Student: The target is the preprotein translocase subunit SecB, with this sequence: MQVIGFNFTKISAKRELKIENYSQNTNIEFLDLEKEKIELLKDLDAIKIIFKYSVEYKSNKEKEKPCAELIFEGHIVLALSKKESSDILKSWKKKQIPPNIQISLFNLILKKCSPKAVYIADELNIPSPVPLPKITPKQKEE

The starting minibinder has 78 residues: NEDEEEKIYKEAFELERKNGSTVTLYMIAKRRGNNLTIAISDEPDGPPIFVFTGNIADDADPLELGRSFVLAVHFLFQ

Predicted starting complex, target first:
Amino acid sequence: MQVIGFNFTKISAKRELKIENYSQNTNIEFLDLEKEKIELLKDLDAIKIIFKYSVEYKSNKEKEKPCAELIFEGHIVLALSKKESSDILKSWKKKQIPPNIQISLFNLILKKCSPKAVYIADELNIPSPVPLPKITPKQKEE
Amino acid sequence: NEDEEEKIYKEAFELERKNGSTVTLYMIAKRRGNNLTIAISDEPDGPPIFVFTGNIADDADPLELGRSFVLAVHFLFQ
């Protein structure tokens, strides 16, 4: 499996004027998956996957009503072997992705989205969607 | 009205920082059918510092996914 394309199609963020942040949740969805034609290599198929990365901030008082959100949408193009392509297309009939491919996609989406999500969260003065590094003083042992 | 059994997986991970010190992350994965929730904390039984929800395949391994998220959280922002 090789990633041959990654593009954002939507970057969106909003918050209410007053934020009482009590919990946050990151979600990744695969919205659509389709085979594309690539004539470079006859042994490889191109699969385009539409994804949505979102972070919701919900008040503990009103669990169903988000007070802030971040949404990134885009597509990924994978070069897959014929077997991998067959497996992913079969799984997609049930709106599922084979676990080994899904892990790779989650990692890619997190890598591409998390830095932007941190930046935008800071601009909106909402909590970071991922943990920030801790600075720990290194002490010399005698 | 179908109640699927919730399966809960817990694991603590000792991870190395860039400066050579260690940190422990605590992961709770909760699976109900194809729905997975992963919560990661930096304290035992503490509030989560990261929460993920998503749909997973029938044959997905929640511990493998949970470990991958722990590593991603650890290395993205150490």

Where do they meet?

Tutor: The site on SecB includes the Q24 to I28 strand, a mostly helical stretch from K94 to V118, and the P129 to P131 loop. All structures and binding effects here are computed rather than measured, so they may be mistaken.

Student: The binder's helix residue V73 rests against the target's P131. How does V73F compare with the start in affinity?

Tutor: It is predicted to fall far short. No reliable bound arrangement emerges, perhaps because the ring is too bulky here.

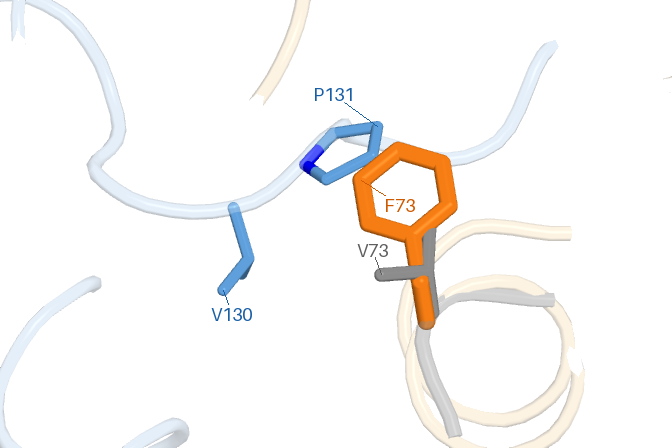
V73F laid onto the earlier design's pose, with the old side chain gray, the new one orange, and target residues V130 and P131 blue. The close-ups each come from a single predicted structure, whose polar contacts are dashed; some don't hold up in repeat predictions, and the text doesn't count them.

Student: T53, on the binder's fourth strand, hydrogen-bonds to the target's N25 and, through its backbone, to T26 and N27. Does T53F gain or lose affinity?

Tutor: It loses a great deal in the prediction, and its placement becomes uncertain. Phenylalanine lacks threonine's hydroxyl and probably crowds the paired strands.

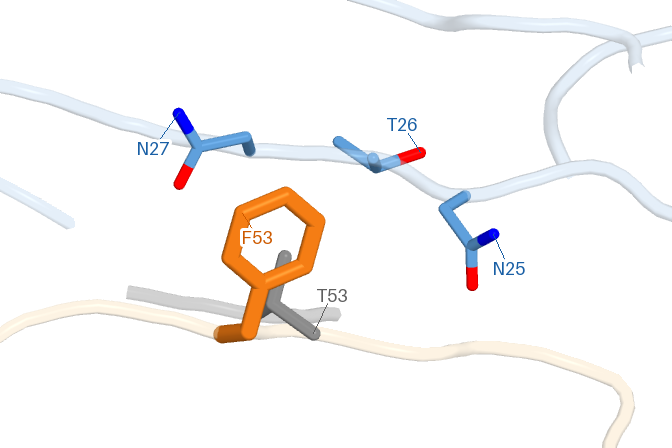
T53F with target residues N25, T26 and N27.

Student: Next door, F52 touches the target's T26, N27, I28 and F106. True or false: F52Y weakens binding.

Tutor: True, predicted binding becomes far weaker, with no dependable docking. The added hydroxyl may not fit these surroundings.

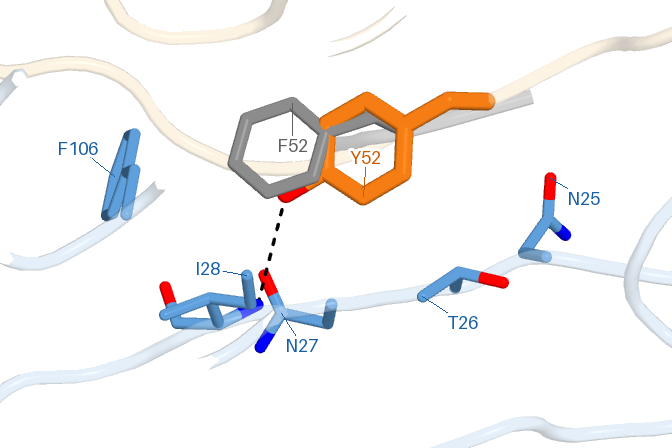
F52Y with target residues N25 to I28 and F106.

Student: The binder's V51 lies against the target's N25 and pairs backbones with T26. Does binding get worse or better with V51S?

Tutor: Most likely neither, as modelled. Serine keeps the pairing and hydrogen-bonds to N25, while the binder's F77 loses the target's S114 and V130. Gains and losses may cancel, and valine stays.

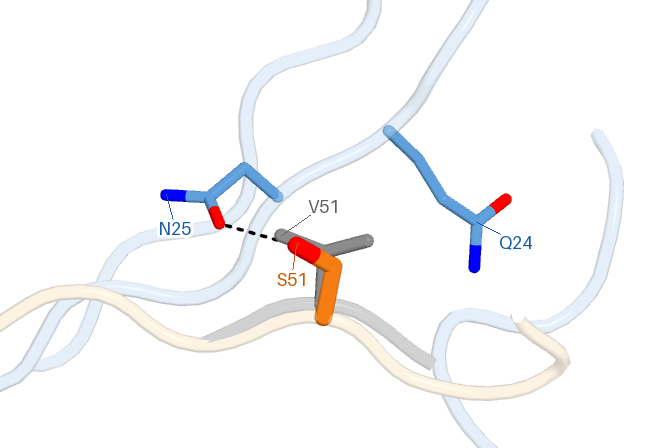
V51S with target residues Q24 and N25.

Student: G54, on the same strand, only grazes the target's N27 and I28. Is G54V a stronger or weaker binder?

Tutor: Stronger, by prediction, so this variant becomes the parent sequence. Valine reaches the target's F106, and its branched shape probably also steadies the strand. The binder's F52 trades the target's I28 and F106 for L110, and the binder's F69 picks up I28.

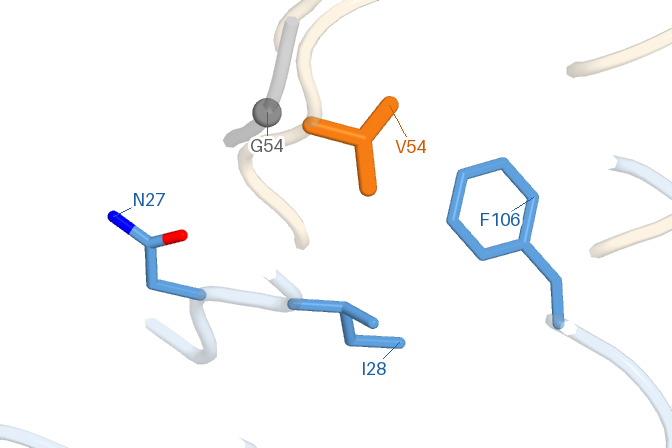
G54V with target residues N27, I28 and F106.

Student: The binder's F52 now touches the target's T26 and L110. How does F52Y change affinity here?

Tutor: It probably leaves predicted affinity unchanged, and it is not kept. Tyrosine touches the same partners. The rearrangement that comes with G54V may leave room for the hydroxyl.

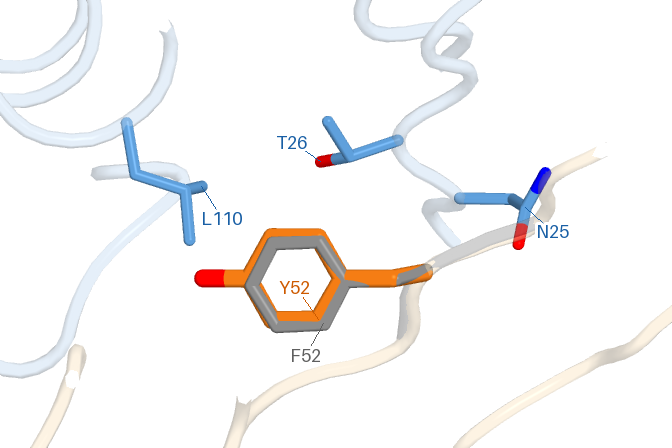
F52Y with target residues N25, T26 and L110.

Student: L65, in the binder's helix, sits against the target's I103 and F106. How does L65F compare with the parent sequence?

Tutor: Their computed affinities match closely, so leucine stays. The ring additionally reaches the target's P99 and Q102, but the binder's F69 loses the target's I28, possibly offsetting that.

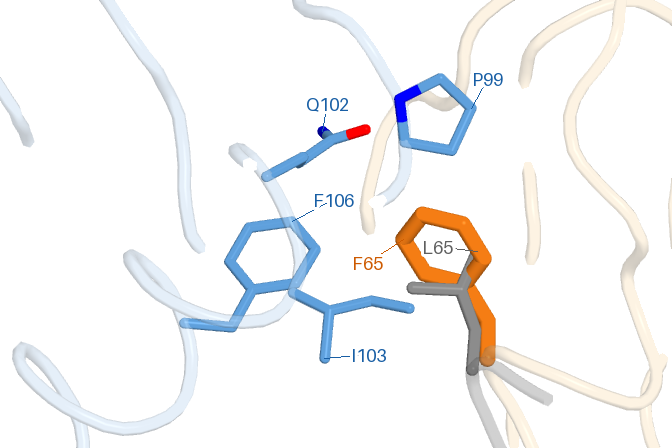
L65F with target residues P99, Q102, I103 and F106.

Student: The binder's loop residue D58 forms a salt bridge with the target's K94 and hydrogen-bonds to Q96. Does D58Q gain or lose affinity?

Tutor: It is expected to lose heavily, and no trustworthy complex appears. Glutamine is neutral and longer, so it probably gives up the charge pairing and misplaces the hydrogen bonds.

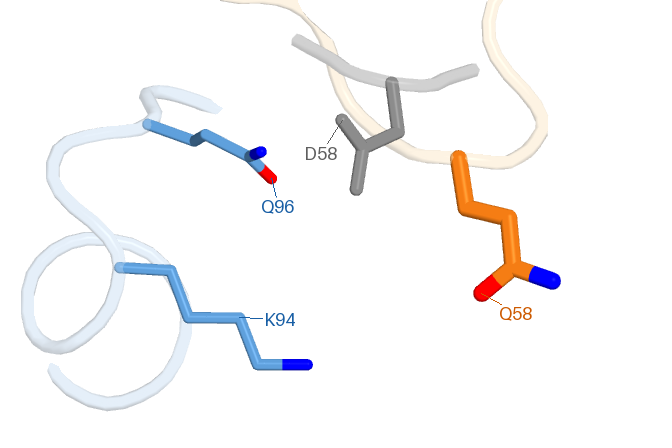
D58Q with target residues K94 and Q96.

Student: In the same loop, A60 touches the target's P99. True or false: A60L weakens binding.

Tutor: True, modelled binding is far weaker, with no settled placement. The loop may lie too close to the proline to admit leucine.

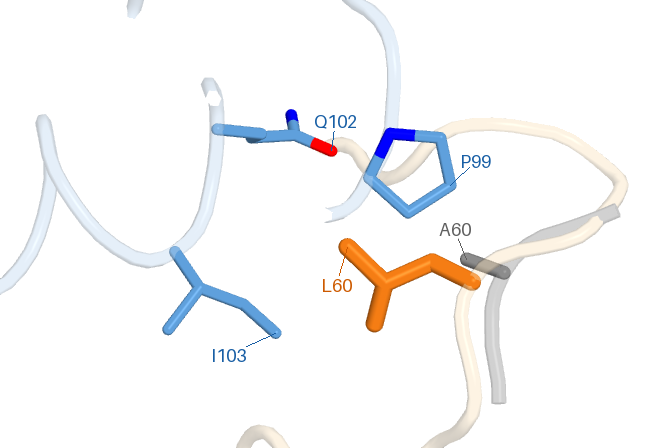
A60L with target residues P99, Q102 and I103.

Student: Back at the binder's L65, against the target's I103 and F106, does binding get worse or better with L65I?

Tutor: Better, the prediction says, and the swap joins G54V in the parent sequence. Isoleucine keeps I103 and gains no partner, so the contacts don't explain the improvement. Its shape may simply fit better than leucine's or phenylalanine's.

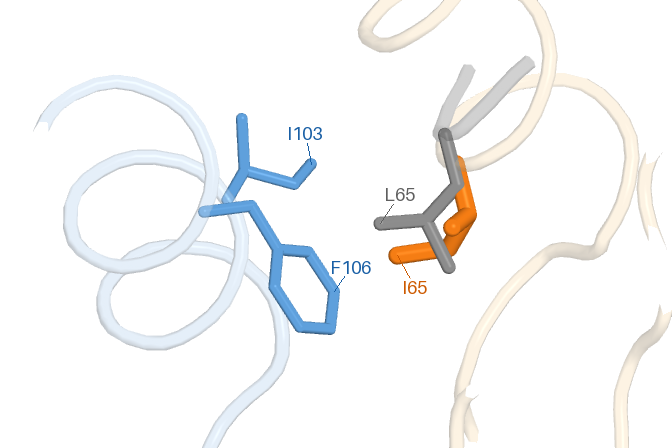
L65I with target residues I103 and F106.

Student: The binder's loop residue A57 nestles against the target's Q96 and P99. Is A57L stronger or weaker than the parent sequence?

Tutor: Much weaker, as computed, without a convincing bound structure. As at position 60, there is probably room for only a small side chain.

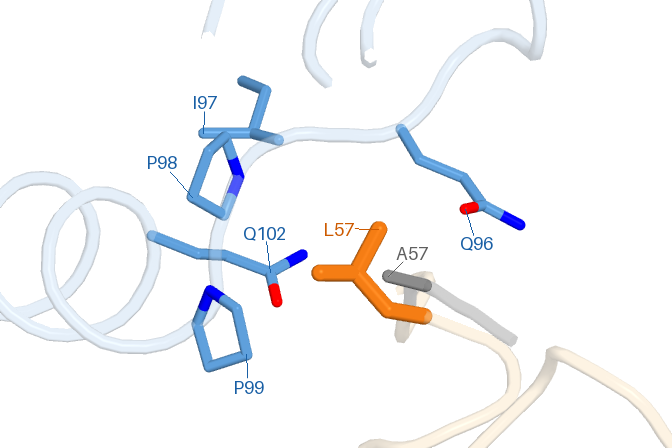
A57L with target residues Q96 to P99 and Q102.

Student: The binder's V73 now has no consistent contact with the target. How does V73F change affinity in this setting?

Tutor: It is predicted to lower it. The ring finds no steady partner either, and the binder's F77 loses the target's S114. Bulk here may disturb how the helix sits, which would fit both V73F variants.

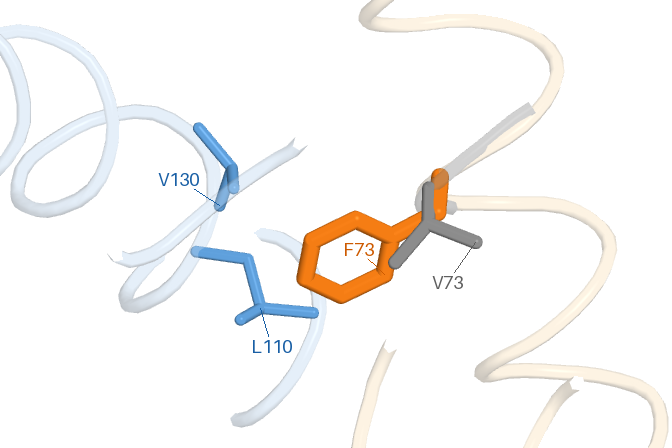
V73F with target residues L110 and V130.

Student: The binder's D58 still engages the target's K94 and Q96. How does D58N compare with the parent sequence?

Tutor: Its predicted affinity falls short. Asparagine keeps the hydrogen bonds to Q96 but loses the salt bridge to K94. Since it is nearly aspartate's size, this suggests that the charge itself matters.

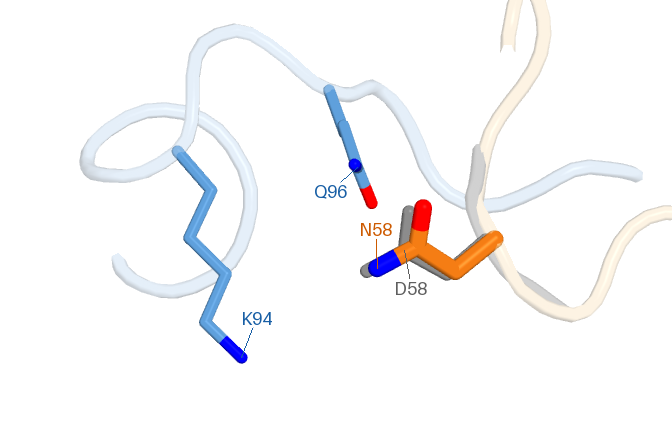
D58N with target residues K94 and Q96.

Student: I49, on the binder's fourth strand, leans on the target's P131. Does I49Y gain or lose affinity?

Tutor: Neither; computed affinity is about the same, and isoleucine stays. Tyrosine also rests on P131, which apparently accepts either an aliphatic or an aromatic neighbor.

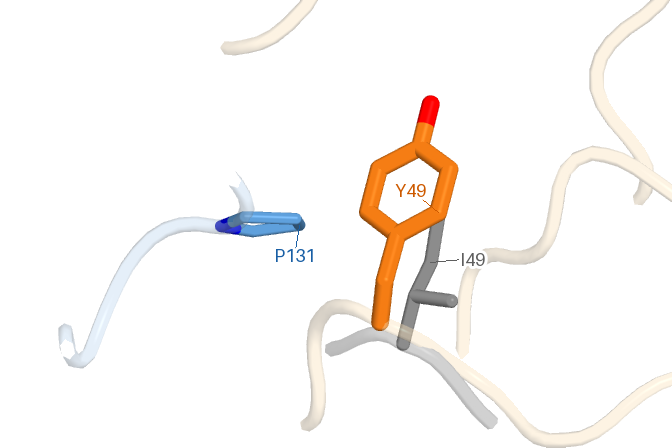
I49Y with target residue P131.

Student: The binder's F52 still lies against the target's T26 and L110. True or false: F52S weakens binding.

Tutor: True, it is expected to become weaker. Serine touches T26 and hydrogen-bonds to its backbone but no longer reaches L110. The new bond and some packing gained elsewhere apparently cannot replace the ring's hydrophobic surface.

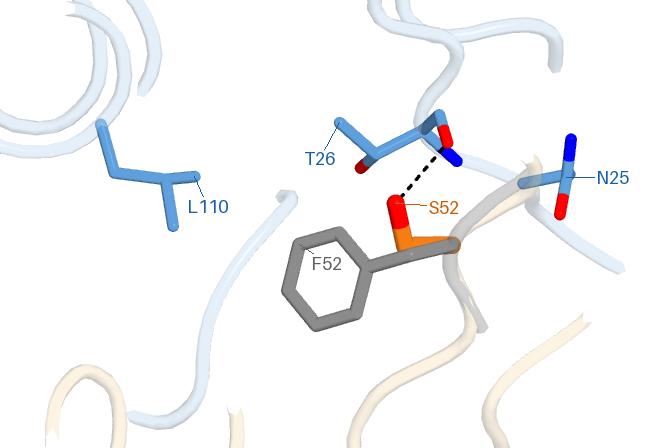
F52S with target residues N25, T26 and L110.

Student: Returning to the binder's D58, partner of the target's K94 and Q96, does binding get worse or better with D58P?

Tutor: Most likely far worse, with no clear binding mode predicted. Proline has neither the charge nor a backbone NH, and its rigidity may distort the loop.

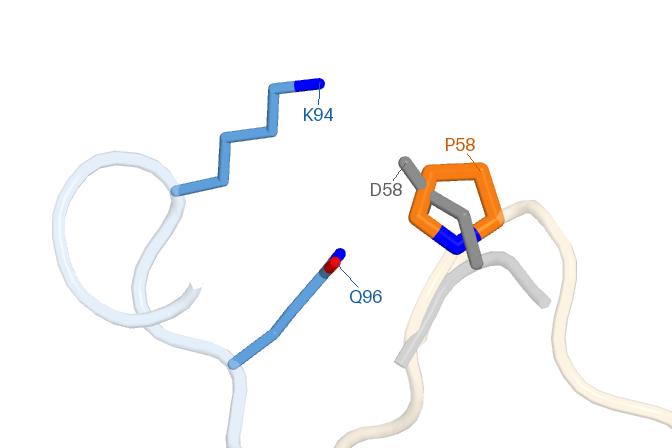
D58P with target residues K94 and Q96.

Student: I56, in that loop, just brushes the target's Q102. Is I56Y a stronger or weaker binder?

Tutor: Far weaker in the prediction, and it cannot be placed reliably. So faint a contact doesn't explain that, though the larger ring might upset the loop's shape.

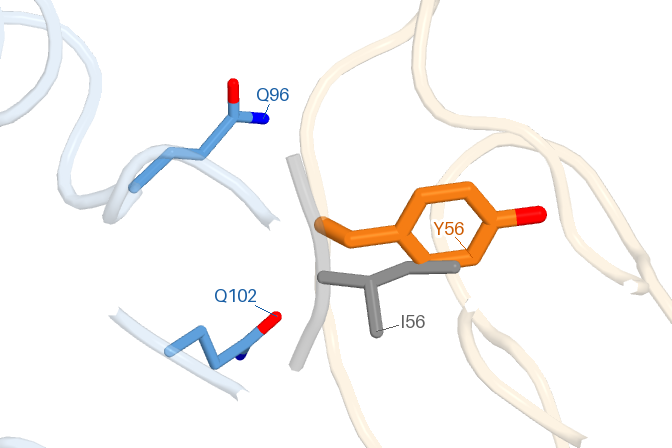
I56Y with target residues Q96 and Q102.

Student: With G54V/L65I in place and the binder's F52 against the target's T26 and L110, how does F52Y change affinity?

Tutor: It is predicted to raise it, and the swap is kept. Tyrosine has the same partners and no new hydrogen bond to the target, so the contacts offer no explanation. Only L65I separates this from the neutral F52Y variant, which suggests the two positions influence each other.

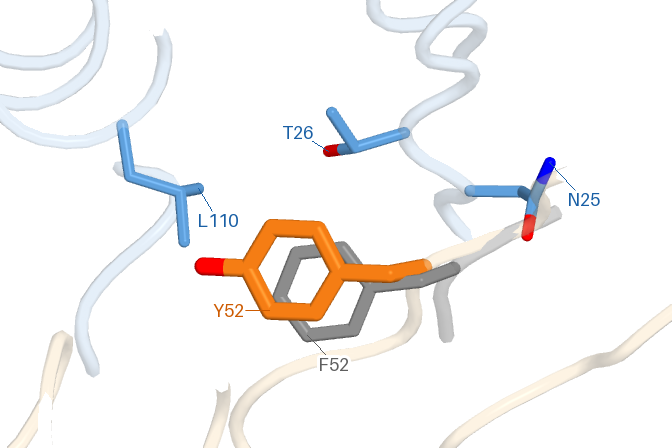
F52Y with target residues N25, T26 and L110.

Student: Which variant is best overall?

Tutor: F52Y/G54V/L65I, which is predicted to bind far better than the start. Its sequence is: NEDEEEKIYKEAFELERKNGSTVTLYMIAKRRGNNLTIAISDEPDGPPIFVYTVNIADDADPLEIGRSFVLAVHFLFQ

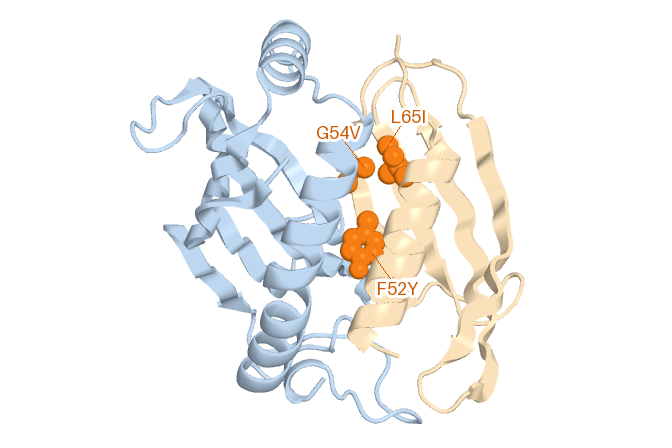
The whole final complex, with the target pale blue, the binder pale orange, and the F52Y/G54V/L65I side chains as orange spheres.

Student: What does this target want from a binder?

Tutor: The predictions favor a strand that pairs with the target's T26 and I28 through binder positions 51 and 53. On that strand they favor threonine at 53 to hydrogen-bond with the target's N25, valine at 54 against its F106, and an aromatic ring at 52 against its T26 and L110. Tyrosine there depends on context: it is very harmful in the start, neutral with G54V, and helpful with G54V/L65I. Positions 49 and 51 tolerate tyrosine and serine, respectively.

In the binder's loop, they favor aspartate at 58 for the target's K94 and Q96, with small alanines at 57 and 60 beside its P99. The binder's helix supplies hydrophobic cover: I65 meets the target's I103 and, in the final complex, F106, while the binder's F69, L76 and F77, never varied here, extend that cover over the target's L110, V118 and V130.

The swaps to avoid, on these predictions, are those that remove the charge at binder position 58, remove the ring at 52, or add bulk at 53, 56, 57, 60 or 73.